The starting design is a 90-residue helical minibinder against a bacterial polymerase nucleotidyl transferase domain-containing protein. None of these binders has been made or tested, and all structures and binding effects are predictions.

Target sequence: MNKKRNSIDCIKIKVAPILKNAGVLNASIFGSFARGEQTETSDVDLLVEFPQGKTLFDLVDLKMRLEEVLGTRVDVVTPNALSPKLLPFIQNELIPIL

Starting design: EKKRSRSKRRKKLLDYLKELIDVVEKAKEENDDEDDDEELADLLEELQQLYDLVKAAGEDAGEAAAKLYNRILKRLYRFYPRIRKFFRKR

Modelled complex:
């Protein structure tokens, strides 16, 4: 079964400069794209660590810029949003993009 | 120039919150679980409170908006697999 390498590699190439310009400290793909289970309508799920001082406004700005570039819905998740129950399940699938 | 940028950022966030409210409402309408129904109702109430706060104060909402957003995120991610399908149906 072939992985959709171009889809993940393409995402990484397109989003890394945007994440850097936004001041993101760390970012990883998780969810269906990380597991190779994505469909044409699947969201791109990103775990993003912001530096101190970033706000919800910055998150939404980032989300919308990523959606413009990728042409699909992007969900930006921060570590504070992850429950302790959820984090262990996604840690094994994280694919670093920064 | 900064005033225009802050106005556009407020509008972007309000549009996003309105979309979240819409998709959570759709998830609640299709939900059969009484415990989840109560949690979805709480999520809607918190989203409406955040919407009103951002509309009134914009980026000046500060700490109050941050606290409310963090509570919203915890509930939102519990239900996210169930609500994300509705984002395609604007």
């Amino acid at each position: 079964m072939n992985k959709k390498r171009n889809s993940i590699d393409c995402i990484k190439i397109k989003v890394a400069p945007i994440l850097k310009n936004a001041g993101v400290l760390n970012a990883s793909i998780f969810g269906s794209f990380a597991r190779g289970e994505q469909t044409e309508t699947s969201d791109v799920d990103l775990l993003v660590e912001f530096p101190q001082g970033k706000t919800l406004f910055d998150l939404v700005d980032l989300k919308m810029r990523l959606e413009e570039v990728l042409g699909t819905r992007v969900d930006v998740v921060t570590p504070n949003a992850l429950s302790p129950k959820l984090l262990p399940f996604i840690q094994n699938e994280l694919i670093p993009i920064l | 120039e900064k005033k225009r940028s802050r106005s556009k950022r407020r509008k972007k966030l309000l549009d996003y919150l309105k979309e979240l409210i819409d998709v959570v409402e759709k998830a609640k309408e299709e939900n059969d679980d009484e415990d989840d129904d109560e949690e979805l109702a709480d999520l809607l109430e918190e989203l409406q409170q955040l919407y009103d706060l951002v509309k009134a104060a914009g980026e000046d909402a500060g700490e109050a908006a941050a606290k409310l957003y963090n509570r919203i995120l915890k509930r939102l991610y519990r239900f996210y697999p169930r609500i994300r399908k509705f984002f395609r149906k604007r």

The binder rests on the target mainly through helices 1 and 3. Its Leu13, Val54, Glu59 and Tyr69 gather around a hydrophobic patch formed by target Leu56 and Phe57. Nearby, binder Arg9 and Lys12 pair with target aspartates, and binder Tyr16 lies against target Val60 and Lys63. Helix 3 continues past target Ala81 and Val77 to an acidic site, where binder Arg84 meets target Asp43 and Asp45.

## Candidate 1: Y69T

Y69T, in helix 3, ranks lower than the starting design. The tyrosine rests against target Leu56, which the much shorter threonine may be unable to reach. The variant has no reliable pose to confirm this.

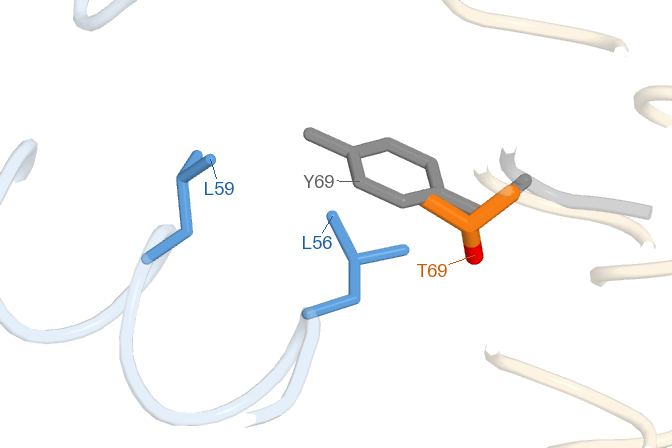
Y69T beside target Leu56 and Leu59, with the old side chain gray, the new one orange and target residues blue. Throughout, dashed lines are the polar contacts of just the one model drawn; the text counts only contacts that most of the models share.

## Candidate 2: L13F

With L13F in helix 1, the design is predicted to bind worse. The leucine touches target Leu56 and Phe57, and an aromatic ring may be too bulky for that space, although the model cannot place this variant with confidence.

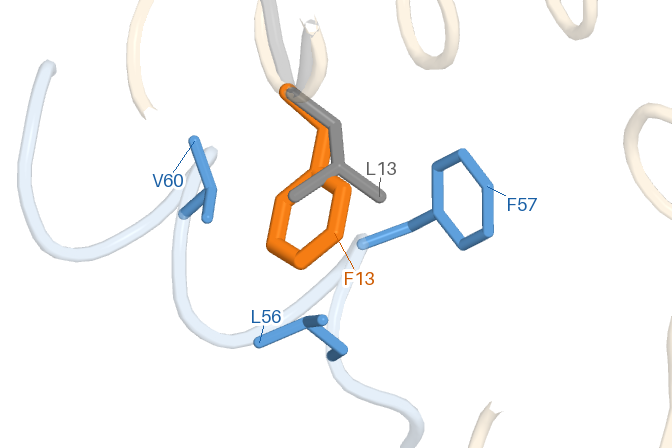
L13F laid onto the earlier design's pose, near target Leu56, Phe57 and Val60.

## Candidate 3: L73V and Y77K

Together, L73V and Y77K make binding less likely, by the model. In helix 3, Leu73 contacts target Ala81 and Tyr77 contacts target Val77. Shortening the first or putting a charge at the second could spoil this nonpolar packing, but no dependable pose emerges and the effects cannot be separated.

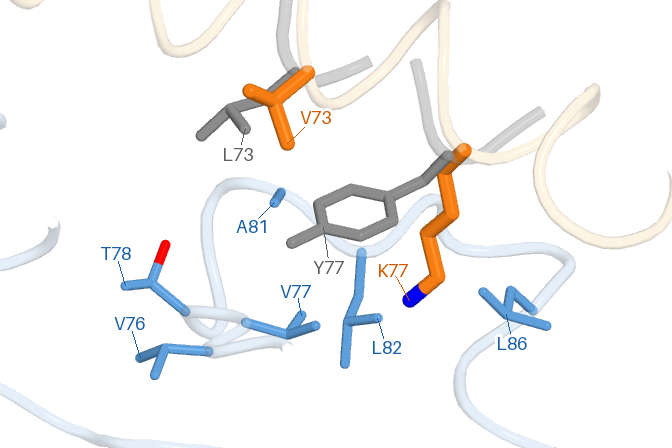
L73V and Y77K overlaid on the earlier pose, with target Val77, Ala81 and Leu86 among the residues shown.

## Candidate 4: L13V

L13V is predicted to bind better. Valine keeps the leucine's contacts with target Leu56 and Phe57 and adds Val60, while binder Arg9 gains a hydrogen bond to the backbone of target Phe57. A more compact hydrophobic side chain may let helix 1 settle closer. This becomes the best design so far, and Val13 is carried forward.

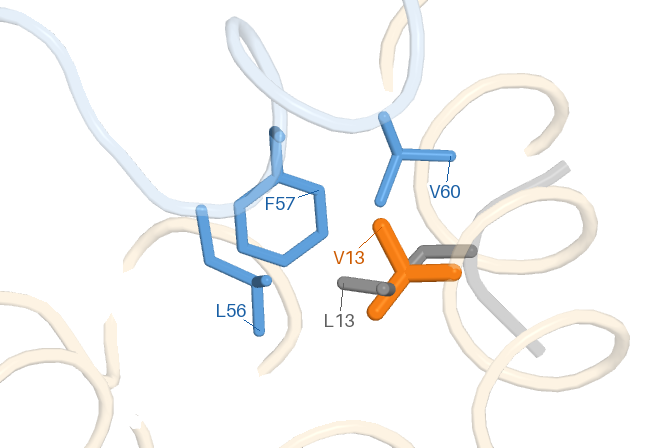
L13V next to target Leu56, Phe57 and Val60.

## Candidate 5: V54L

The helix 2 substitution V54L ranks lower than the best design so far. Valine sits against target Phe57, and the longer leucine may crowd that ring. Its actual contacts are uncertain because the variant is not placed reliably.

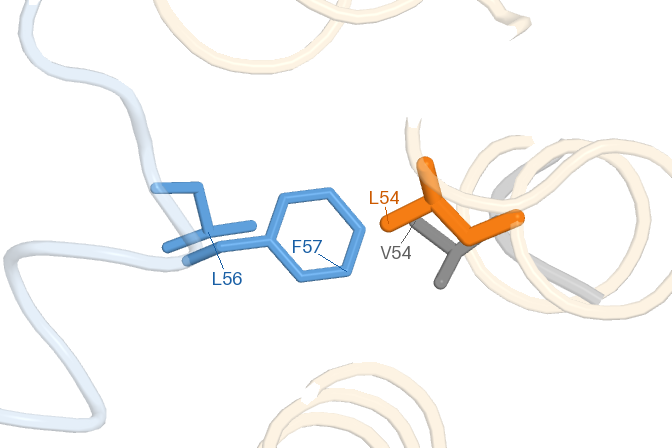
V54L with target Leu56 and Phe57.

## Candidate 6: V13F and E59T

Combining V13F and E59T gives a design predicted to bind far worse, with no trustworthy pose. Binder Val13 fits among target Leu56, Phe57 and Val60, and Glu59 in helix 3 also leans on that Phe57. Crowding at position 13 would agree with candidate 2, though the shorter threonine may add to the loss.

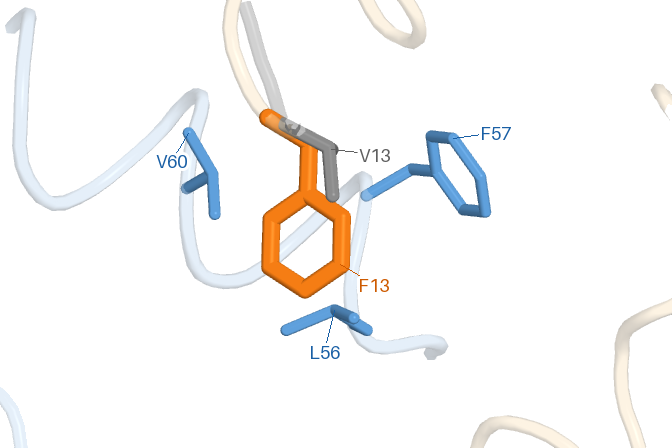
V13F superimposed on the earlier design's pose, beside target Leu56, Phe57 and Val60.

## Candidate 7: V13A and F87L

The candidate carrying V13A and F87L ranks lower. Alanine may underfill the hydrophobic space that Val13 occupies, and leucine lacks the flat ring that Phe87, late in helix 3, lays against target Arg73. The new pose is uncertain, and either substitution could be responsible.

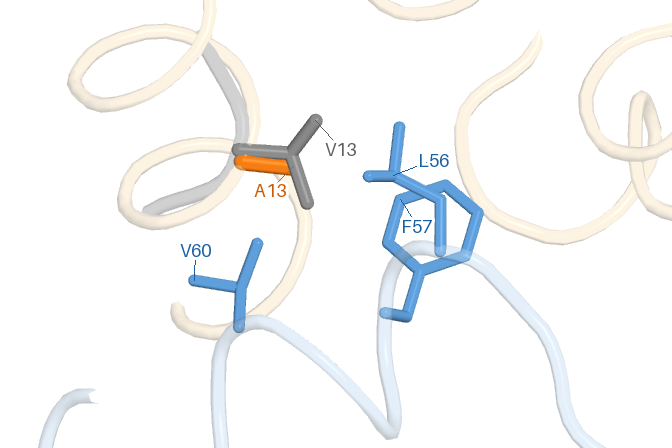
V13A near target Leu56, Phe57 and Val60.

## Candidate 8: K12F

K12F, in helix 1, ranks about the same and is not kept. Phenylalanine retains the lysine's contact with target Met64 but gives up its salt bridge to Asp61. The pose shifts, so binder Arg9 loses its backbone hydrogen bond and binder Arg84 its packing against target Asp43. Binder Arg4 now touches target Asp61 and the like-charged Arg65. These gains and losses may roughly cancel.

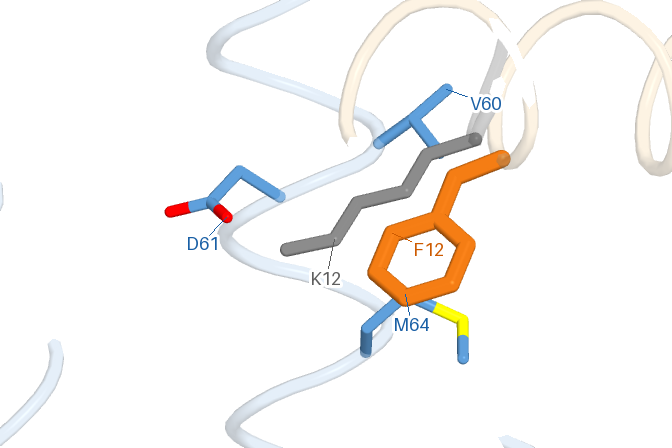
K12F alongside target Val60, Asp61 and Met64.

## Candidate 9: E59L

E59L is less likely to bind, by the model. The glutamate lies against target Phe57, so leucine might seem a natural partner for the ring. The variant yields no reliable pose, and the contacts do not explain the result.

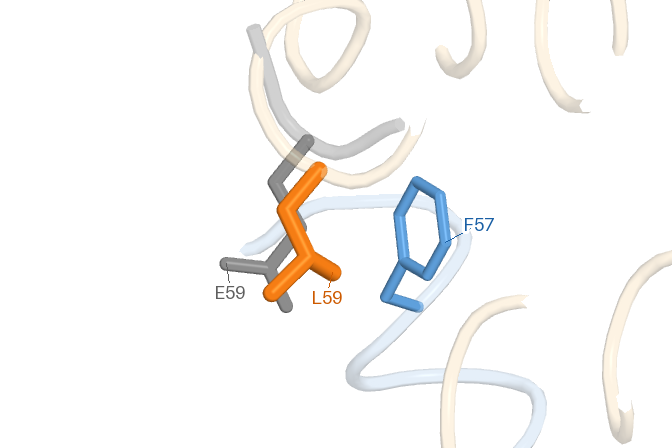
E59L beside target Phe57.

## Candidate 10: Y16F

Y16F, in helix 1, is predicted to bind worse. The tyrosine covers target Val60 and Lys63, and the substitution removes only its hydroxyl. That group has no identified hydrogen bond to the target and the variant's placement is uncertain, so the cause is unclear.

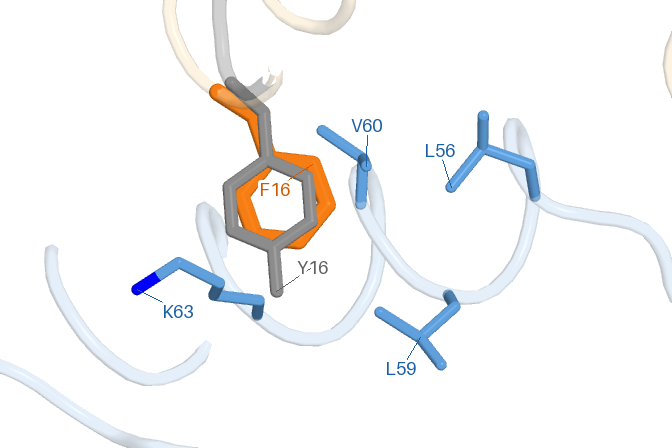
Y16F with target Leu56, Leu59, Val60 and Lys63.

## Candidate 11: N70D and K74R

With N70D and K74R, both in helix 3, the design ranks far higher. Binder Asn70 only grazes target Thr78, Asn80 and Ala81, whereas the aspartate settles against Asn80. Binder Arg74 keeps the lysine's contact with target Ala81 and adds a hydrogen bond to the Asn80 backbone, a role suited to its long reach and guanidinium group. Neither can be credited alone, and both are carried forward in the best design so far.

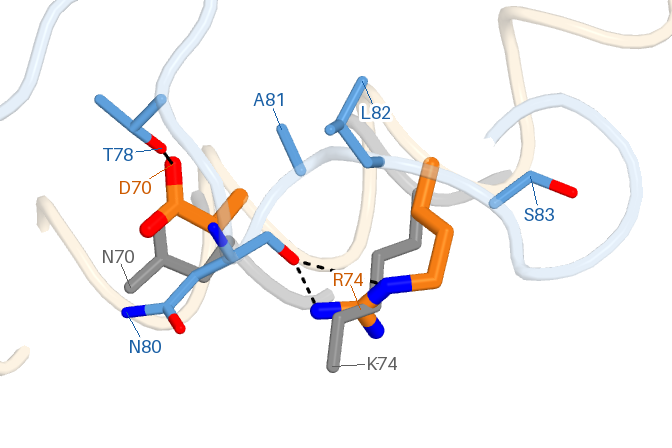
N70D and K74R facing target Thr78, Asn80, Ala81, Leu82 and Ser83.

## Candidate 12: R10F

R10F makes binding far less likely, by the model. Either side chain at this helix 1 position merely brushes target Phe57, and the losses appear elsewhere. Binder Arg9 loses its hydrogen bond to the target backbone, binder Tyr77 its contact with target Leu86, and binder Arg84 its salt bridge to target Asp75. The substitution may disturb the binder's seating indirectly.

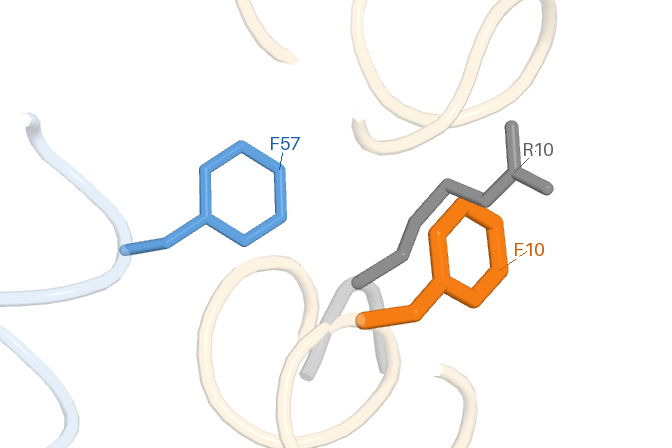
R10F near target Phe57.

## Candidate 13: R4L

R4L, early in helix 1, ranks lower. Neither residue makes lasting contact with the target, and binder Tyr80 even gains a hydrogen bond to target Asp43. The contacts do not account for the drop.

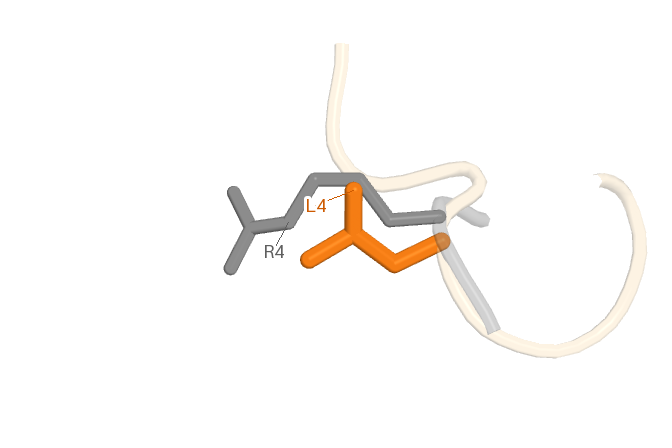
R4L, with no target residue close enough to be drawn.

## Candidate 14: R9H and R74S

The pair R9H and R74S is predicted to bind far worse. Binder His9 still touches target Phe57 and hydrogen-bonds to Asp61, but lacks the arginine's salt bridges to Asp58 and Asp61 and its bond to the Phe57 backbone. Binder Ser74 stays against target Ala81 without bonding to the Asn80 backbone. Lost reach and charge plausibly matter, though each position's share is unknown.

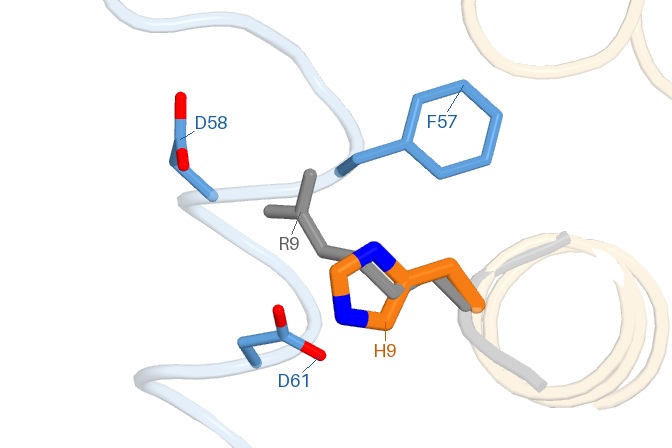
R9H beside target Phe57, Asp58 and Asp61.

## Candidate 15: Y77T and R84M

Y77T with R84M ranks lower. Binder position 77 trades packing against target Leu86 for a hydrogen bond to the backbone of target Ser83. At position 84, neutral methionine cannot replace the arginine's salt bridges to target Asp43, Asp45 and Asp75, and hardly reaches them. Binder Tyr80 also parts from target Asp75, and binder Lys12 loses its salt bridge to target Asp61. Lost charge pairing is a likely cause, but this candidate does not isolate it.

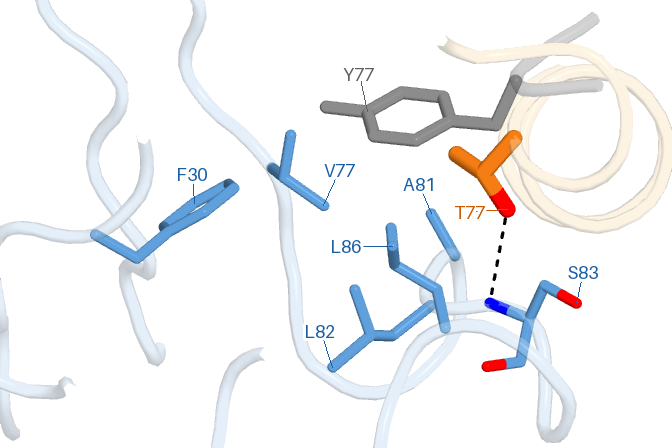
Y77T among target residues including Val77, Ser83 and Leu86.

## Candidate 16: R9K and Y69F

R9K and Y69F together leave the design far less likely to bind, by the model, and without a dependable pose. Lysine keeps the charge of binder Arg9 but may be unable to engage target Asp58, Asp61 and the Phe57 backbone at once. Binder Tyr69, here against target Leu56 and Leu59, loses its hydroxyl. Both changes look conservative, and either or both may be costly.

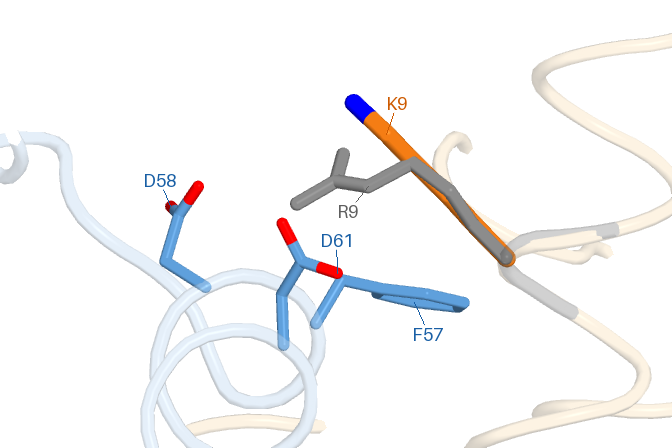
R9K with target Phe57, Asp58 and Asp61.

## Candidate 17: A66S

A66S, in helix 3, is predicted to bind far better. Alanine has no consistent contact with the target, while serine hydrogen-bonds to the backbone of target Leu56. The hydroxyl probably anchors the helix beside the hydrophobic patch while adding little bulk. Ser66 is carried forward in the best design so far.

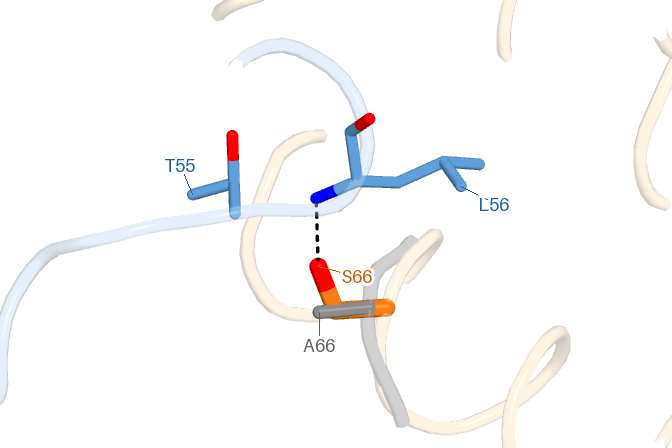
A66S next to target Thr55 and Leu56.

## Candidate 18: Y77T

On its own, Y77T ranks about level with the best design so far and is not kept. Tyrosine contacts target Val77 and Leu86, and threonine contacts Ser83 and Leu86. This tolerance points to R84M as the likelier problem in candidate 15, although that design also lacks Ser66.

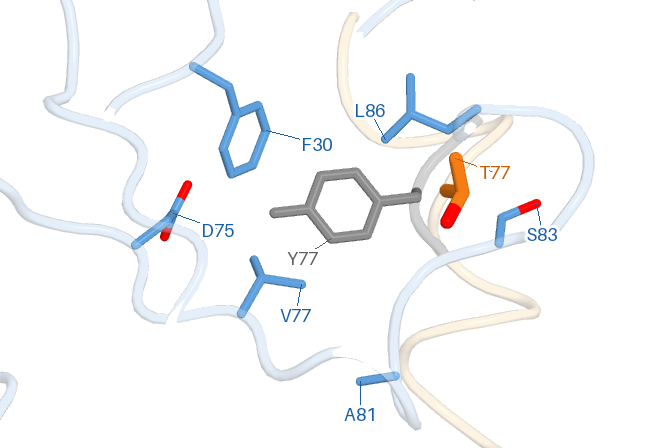
Y77T surrounded by target residues including Val77, Ala81, Ser83 and Leu86.

## Candidate 19: G62S

G62S, in helix 3, leaves predicted binding essentially unchanged, so glycine stays. Glycine only skims target Thr55, Leu56 and Phe57, whereas serine rests against Thr55 and Phe57. There seems to be room for a small side chain, but filling it brings no clear benefit.

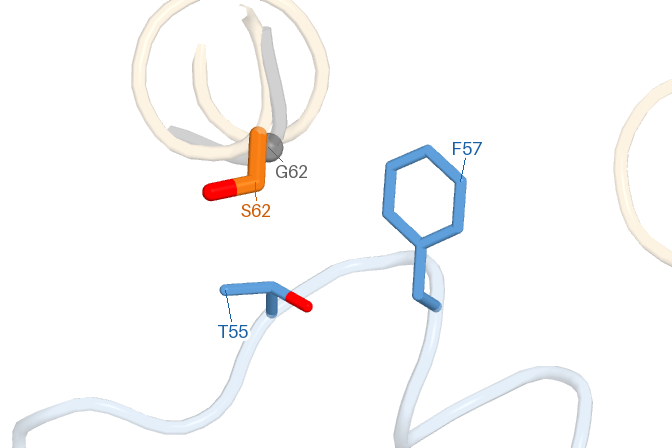
G62S beside target Thr55 and Phe57.

## The final design and what the target favors

The best design overall is candidate 17, which carries L13V, A66S, N70D and K74R. It ranks far higher than the start, and its interface is predicted with confidence.

Final design: EKKRSRSKRRKKVLDYLKELIDVVEKAKEENDDEDDDEELADLLEELQQLYDLVKAAGEDAGEAASKLYDRILRRLYRFYPRIRKFFRKR

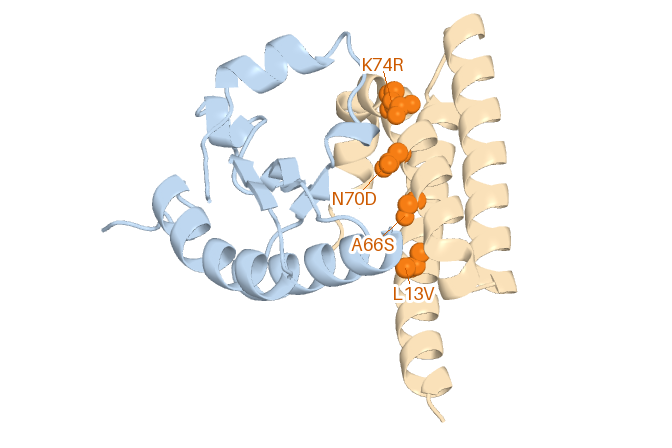
The whole final complex, with the target pale blue, the binder pale orange and side chains that differ from the start as orange spheres.

The predictions favor close, uncrowded packing around target Leu56, Phe57 and Val60. That means valines at binder positions 13 and 54, tyrosines at 16 and 69, and glutamate retained at 59. They also favor polar groups that reach the target's backbone: serine at 66 for Leu56, and arginine at 74, introduced together with aspartate at 70, for Asn80.

The target's acidic sites appear best served by arginines, at binder position 9 for Asp58 and Asp61 and at 84 for Asp43, Asp45 and Asp75, although the evidence for both comes from paired substitutions. Binder positions 12, 62 and 77 are more forgiving, accepting phenylalanine, serine and threonine respectively.

The predictions argue against extra bulk at binder positions 13 and 54, trimming the tyrosines at 16 and 69, and hydrophobic replacements for binder Glu59, Arg10 or Arg4, even though the last two have little or no contact with the target.